# Nanobody design against a bacterial ABM domain-containing protein

The target was a bacterial ABM domain-containing protein: MLIIEGWLHFAPGEIDKFAEAARIMVEATHQEEGCLHYSFARDMANPDILRIAERWTDDAALDAHLTSPHMAAFGAGLAQVERIGADIRLYNGDEVRRIM

The starting nanobody, numbered sequentially along the chain, was: QVQLVESGGGLVQAGGSLRLSCAASGRTFSELVMAWFRQAPGKEREFVAAVKPKGRTNYADSVKGRFTISRDNAKNTVFLQMNSLKPEDTAVYYCAAAEDFYPFWLGPSEGYWGQGTQVTVSS

This is the structural model for those sequences.
Amino acid sequence: MLIIEGWLHFAPGEIDKFAEAARIMVEATHQEEGCLHYSFARDMANPDILRIAERWTDDAALDAHLTSPHMAAFGAGLAQVERIGADIRLYNGDEVRRIM
Amino acid sequence: QVQLVESGGGLVQAGGSLRLSCAASGRTFSELVMAWFRQAPGKEREFVAAVKPKGRTNYADSVKGRFTISRDNAKNTVFLQMNSLKPEDTAVYYCAAAEDFYPFWLGPSEGYWGQGTQVTVSS
Repeated sequence: MLIIEGWLHFAPGEIDKFAEAARIMVEATHQEEGCLHYSFARDMANPDILRIAERWTDDAALDAHLTSPHMAAFGAGLAQVERIGADIRLYNGDEVRRIM
Repeated sequence: QVQLVESGGGLVQAGGSLRLSCAASGRTFSELVMAWFRQAPGKEREFVAAVKPKGRTNYADSVKGRFTISRDNAKNTVFLQMNSLKPEDTAVYYCAAAEDFYPFWLGPSEGYWGQGTQVTVSS
């Protein structure tokens, strides 16, 4: 299983310009085969940070996601806002158990 | 640093074929994702095809079954064989390279990009 987590840090006030593009991306991605989880959330401690959490069945599913038309649209939307930082990491692992 | 140079573009009639080449220099070619993108006038740059270091390929739905991407690691070259060409395939074709797919979407200053080669398909 592939796990992606991290954040995008936008310049002050820029994150709201991206909200619609981010929502469209999430909705399209939930329709993809092999998408186990896909979420964008605003960080409660810093309103200019977008938190990212994703789970994918395998590399083929993630590659299909990263070459999709909605990924292209997301990238175009991201290019229109000022980003001052990012930290996004990919892990390979398995769920030990569901806690809740 | 990676430099990419495309070749093989040109004018072709609908139904015809072209083979694009992209020569890479600099960093180790065999470790990079190699891809082709295209951009028609007045349109956004769109994904066409990619090949990962271990050989997995991905294609846009619009080109599946007609286009084939391949790589020759000994020659540091990626190819795009384009068959059954249509007028809607008319575009500037760009070779691109990166350590994964993400740089291709982060902006034109991310990843490595060639200067492009024109493909024109007449009806």

All structures were generated by a model and all effects on binding were predicted from them, so nothing here was measured.

Round 1. Y102R, in the binder's CDR3, was computed to be unfavorable. The tyrosine had rested against target L66, and the arginine kept that contact while adding a salt bridge to E54 on a target strand. The contacts alone did not explain why a new charge pair came with a lower rank. The starting design remained the parent sequence.

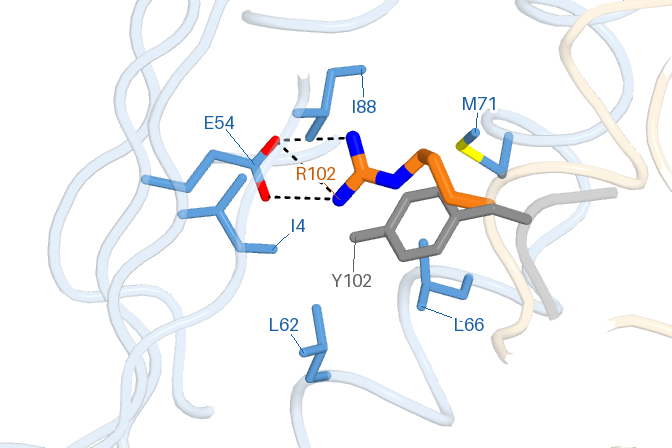
Y102R near target E54, L66 and I88, with the old side chain gray, the new one orange and target residues blue. The close-ups each come from a single predicted structure, whose polar contacts are dashed; the text goes by what most predictions agree on, which may be fewer bonds.

Round 2. K52H, in CDR2, ranked lower and was dropped. The lysine had lain against D63 on a target helix and formed a salt bridge with it, whereas the shorter, mostly neutral histidine only grazed it. Binder F101 also lost contact with D63. Binder Y102 gained a hydrogen bond to target E54 and contact with M71, apparently too little to compensate.

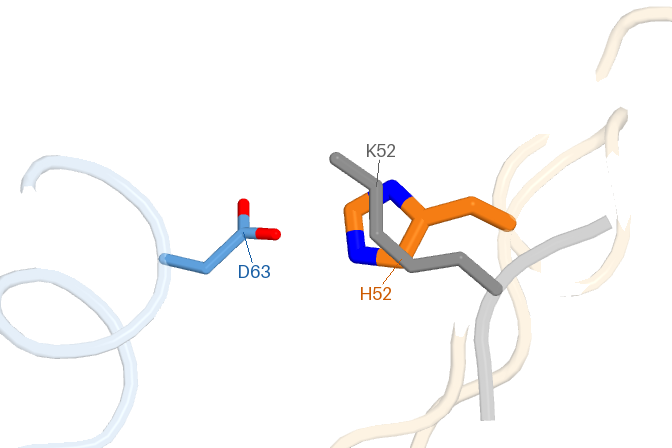
K52H beside target D63.

Round 3. F101L, in CDR3, was predicted to be tolerated, ranking about level with the parent sequence. Leucine covered the same helical target residues as phenylalanine, D63, L66 and T67, which suggested that this patch did not require an aromatic ring. The parent sequence stayed as it was.

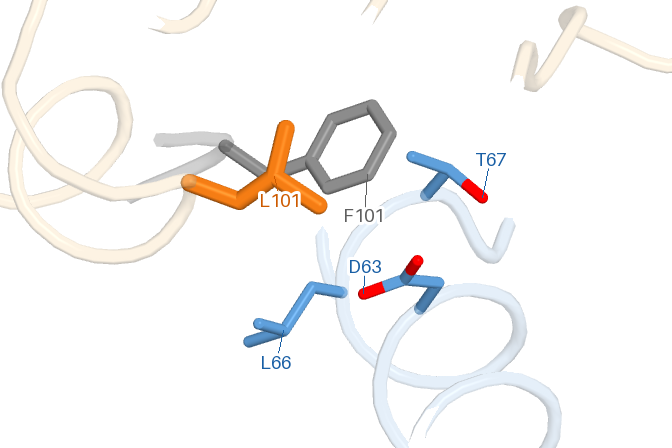
F101L with target D63, L66 and T67.

Round 4. F101L+Y102R was predicted to be advantageous and became the parent sequence. Binder L101 retained the contacts with target D63, L66 and T67. Binder R102 kept the tyrosine's contact with L66, formed the E54 salt bridge and also reached target I88. Neither substitution had helped alone, so the benefit belonged to the pair. Perhaps the smaller leucine let the neighboring arginine settle more comfortably against the target's strands.

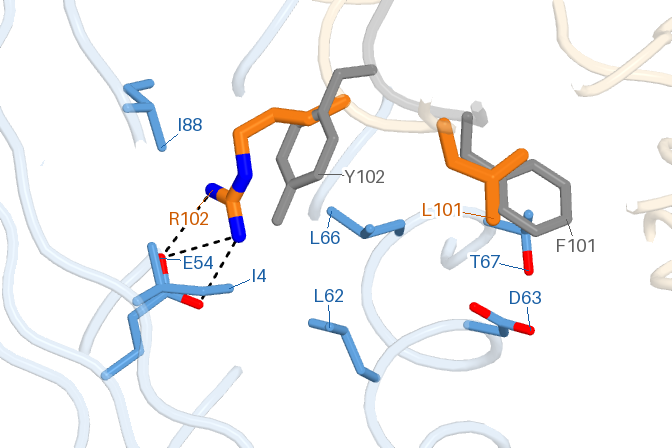
F101L+Y102R among target E54, D63, L66, T67 and I88.

Round 5. K52H, now made in the new parent sequence, was predicted to be severely damaging and was not kept. It removed the lysine that paired with target D63, and the nanobody could no longer be placed reliably on the target. The direction agreed with round 2, pointing to a need for that salt bridge in both backgrounds.

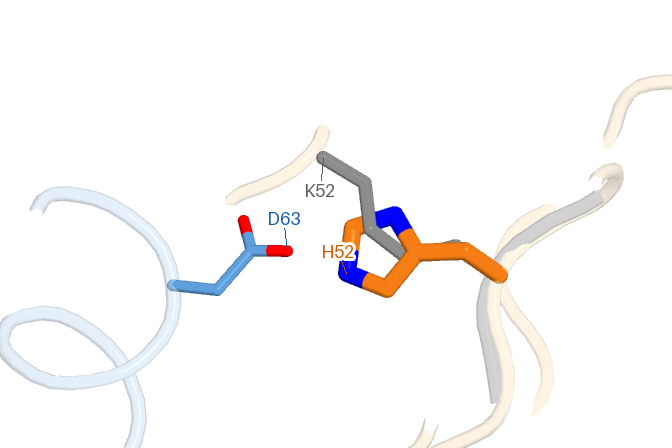
K52H laid onto the parent's pose, beside target D63.

Round 6. K52N ranked far lower than the parent sequence, which was retained. Again, no dependable binding arrangement emerged. Asparagine can form hydrogen bonds but lacks lysine's reach and charge, so polarity alone appeared insufficient opposite target D63.

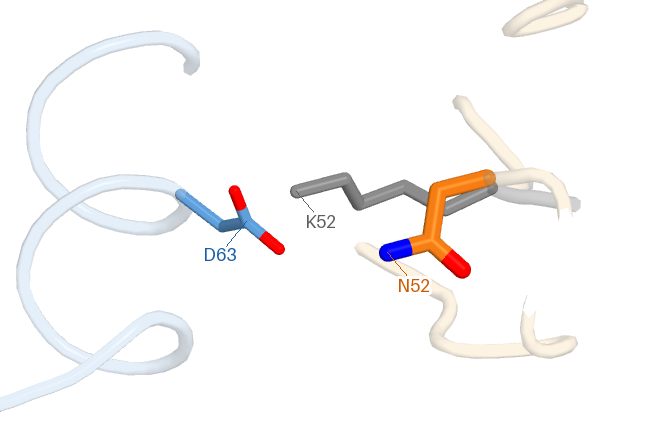
K52N superimposed on the parent's pose, with target D63.

Round 7. The L101M variant was expected to be a weaker binder and was set aside. Leucine had spanned target D63, L66 and T67, but methionine met only L66, and binder K52 lost its close packing against D63. Although both side chains are hydrophobic, the unbranched, flexible methionine seemed to cover this helical surface less well.

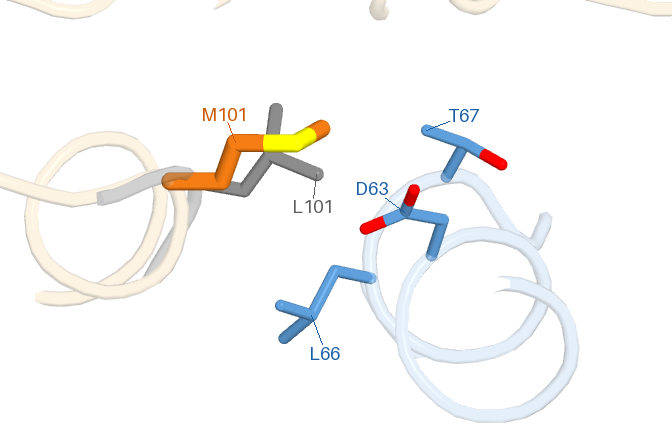
L101M facing target D63, L66 and T67.

Round 8. N58R, in CDR2, was computed to be unfavorable, so N58 stayed. In this parent sequence the asparagine touched only target T67. Arginine spread across D63, A64 and T67 and hydrogen-bonded to T67, but binder K52 lost its packing against D63. The larger residue may have won its contacts at the expense of a more valuable neighbor.

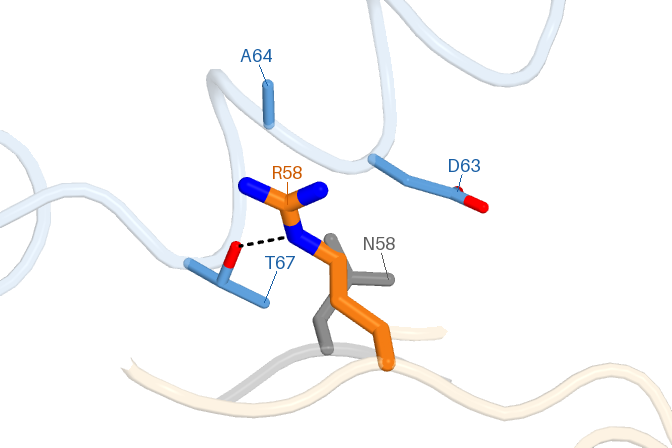
N58R alongside target D63, A64 and T67.

Round 9. D100T, in CDR3, ranked far lower and was discarded. The aspartate had only brushed target L66, and threonine made no consistent contact with the target. So small a change at the interface did not account for so large a penalty.

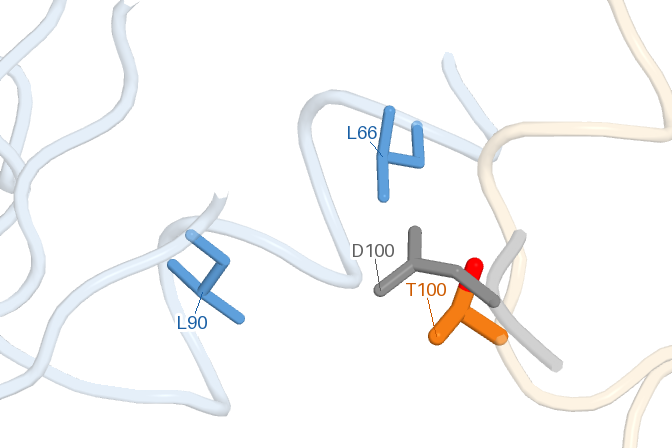
D100T near target L66 and L90.

Round 10. D100A was predicted to be highly damaging, and the parent sequence stood. Alanine had no persistent target contact in place of the aspartate's glancing one, and binder R102 lost both its salt bridge to target E54 and its packing against L66 and I88. Together with round 9, this suggested that D100 supported the shape of CDR3, although the threonine variant had shown no such losses at R102.

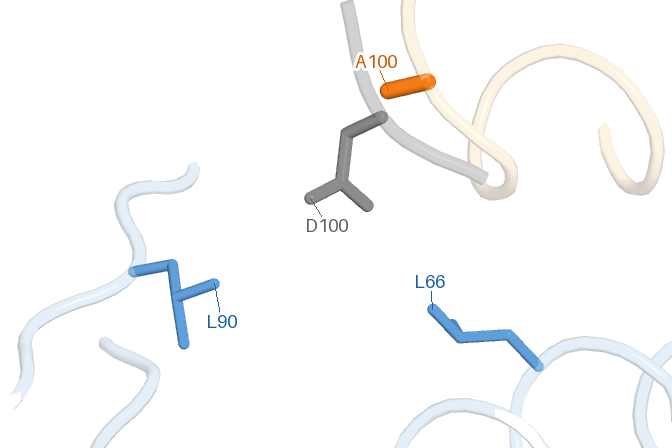
D100A with target L66 and L90.

Round 11. R56M, in CDR2, was computed to be strongly unfavorable and was rejected. The arginine had lain along target D59, A60 and D63, forming a salt bridge with D63. With methionine, the modelled complex was too uncertain to interpret. A long but uncharged side chain appeared to be a poor match for this acidic stretch of helix.

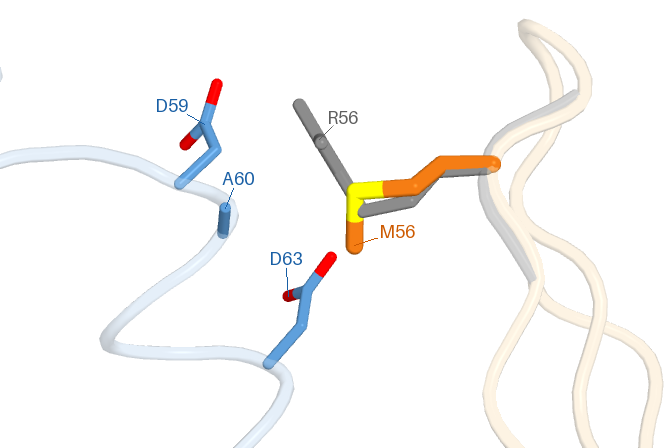
R56M laid onto the parent's pose, near target D59, A60 and D63.

Round 12. With R102H, the nanobody was expected to be a much weaker binder, and R102 was kept. Arginine had paired with target E54 while touching L66 and I88, whereas the histidine variant had no well-defined placement. Histidine probably lacked the length and charge to take over that role.

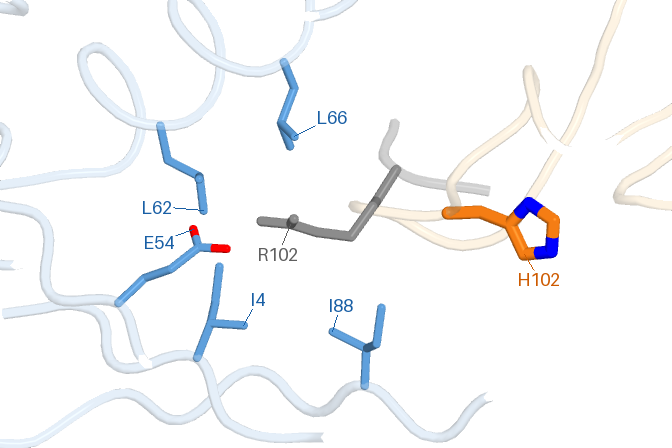
R102H superimposed on the parent's pose, near target E54, L66 and I88.

Round 13. N58Y ranked lower and was not carried forward. Tyrosine exchanged the asparagine's contact with target T67 for packing and a hydrogen bond at D63, while binder R56 lost its salt bridge to that same aspartate. As in round 8, a bulkier residue at binder position 58 seemed to disturb the existing arrangement around D63.

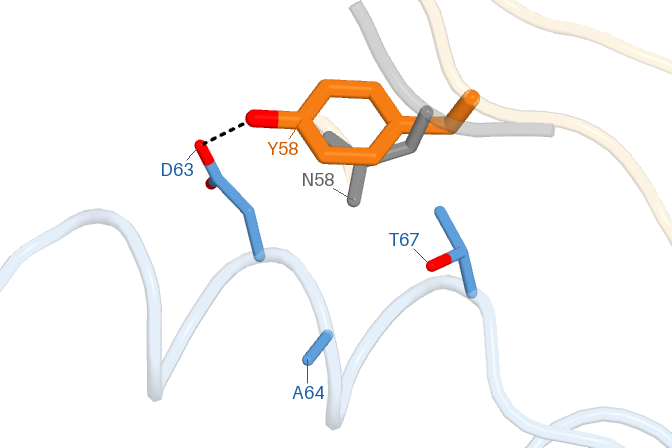
N58Y beside target D63, A64 and T67.

Round 14. L101F+G107V, both in CDR3, was predicted to be severely damaging and was dropped. Binder L101 had covered target D63, L66 and T67, and G107 had just skimmed target R83, but the variant gave no trustworthy complex. L101F alone would have recreated the lower-ranking sequence of round 1. Valine may have added strain where the loop needed glycine's flexibility, but G107V was not tried by itself.

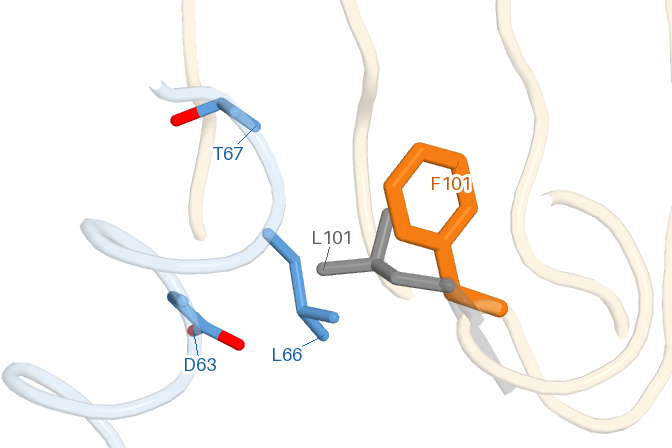
The L101F substitution with target D63, L66 and T67.

Round 15. L106Y, in CDR3, was computed to be favorable and joined the parent sequence. Leucine had contributed only a backbone hydrogen bond to R83, in a target loop. Tyrosine preserved that bond and nestled against target L8, L78, R83 and I88. Binder E110 lost its salt bridge to R83, but placing a ring on this largely hydrophobic patch apparently outweighed the loss.

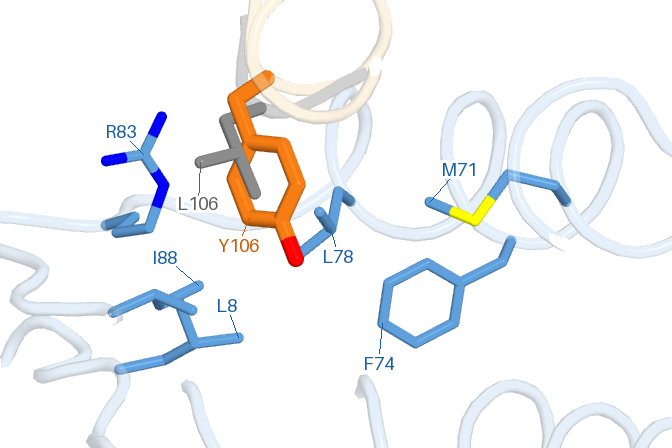
L106Y among target L8, M71, F74, L78, R83 and I88.

Round 16. P103L, in CDR3, ranked higher and was carried forward. Neither proline nor leucine made lasting contact with the target, yet binder Y106 gained contacts with target M71 and F74. The benefit was therefore probably indirect: releasing proline's backbone constraint may have let the loop seat the tyrosine more fully.

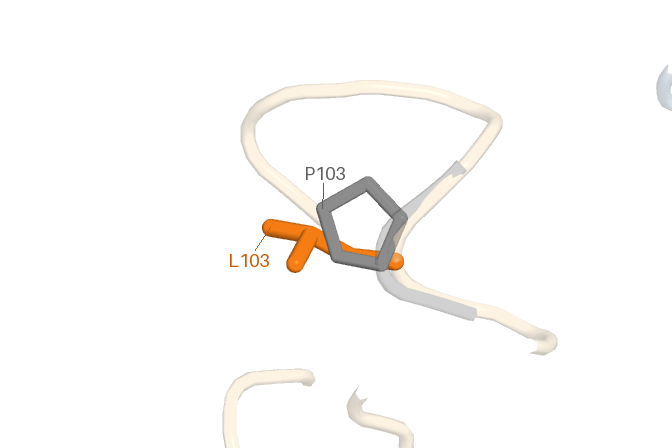
P103L, with no target residue close enough to be drawn.

Round 17. The N58R+L101I variant was expected to be a weaker binder and was not adopted. Arginine added target A64 to the D63 and T67 contacts that N58 made in this parent sequence, while isoleucine gave up D63 and T67 and kept only L66. Binder R56 lost its packing against target A60 and D63 but gained a salt bridge to D59, and binder Y106 traded packing against M71 for R83. The changes recalled rounds 7 and 8, though the penalty could not be assigned to either substitution.

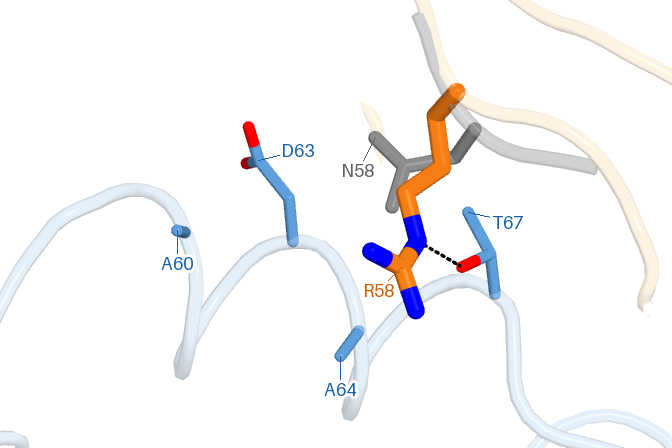
The N58R substitution near target A60, D63, A64 and T67.

Round 18. R102L was computed to be strongly unfavorable, leaving the parent sequence unchanged. Leucine still touched target L66 and I88 but lost the arginine's contact with I4 and its salt bridge to E54. Binder Y106 also lost contact with target M71 and F74. Hydrophobic packing alone seemed unable to replace arginine's combination of reach and charge.

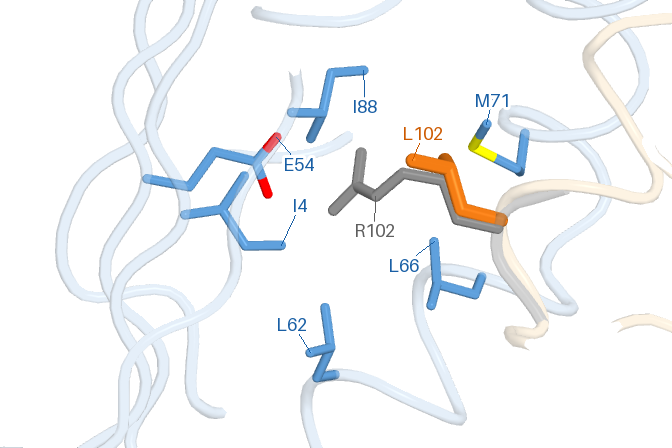
R102L among target I4, E54, L66 and I88.

The best design carried F101L+Y102R+P103L+L106Y, ranked far higher than the start and had a confidently predicted interface. Its sequence was: QVQLVESGGGLVQAGGSLRLSCAASGRTFSELVMAWFRQAPGKEREFVAAVKPKGRTNYADSVKGRFTISRDNAKNTVFLQMNSLKPEDTAVYYCAAAEDLRLFWYGPSEGYWGQGTQVTVSS

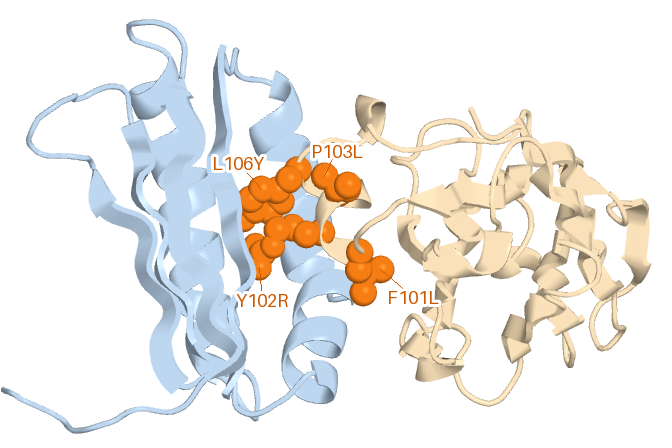
The whole final complex, with the target pale blue, the binder pale orange and the side chains that differ from the start as orange spheres.

Against this target, the predictions favored long, positively charged side chains opposite the helical D63. Binder K52 and R56 both formed salt bridges there, and each replacement tried ranked lower. Beside them, the small, polar N58 was preferred to arginine or tyrosine, whose new contacts came with losses at K52 or R56. Leucine suited binder position 101, covering target D63, L66 and T67 where methionine and isoleucine reached only L66. Binder F47 lay against target T67, and binder W105 hydrogen-bonded to the L66 backbone while touching M71 and A72, but neither was varied.

On the neighboring surface, the predictions favored arginine at binder position 102, reaching target E54 past I4, L66 and I88, although it improved on tyrosine only alongside L101. They also favored tyrosine at position 106 against the hydrophobic patch of target L8, M71, F74, L78 and I88, with leucine rather than proline at position 103. They argued against removing the charge from K52, R56 or R102, adding bulk at position 58, introducing L101F+G107V, or replacing D100, which appeared to matter greatly despite scarcely meeting the target.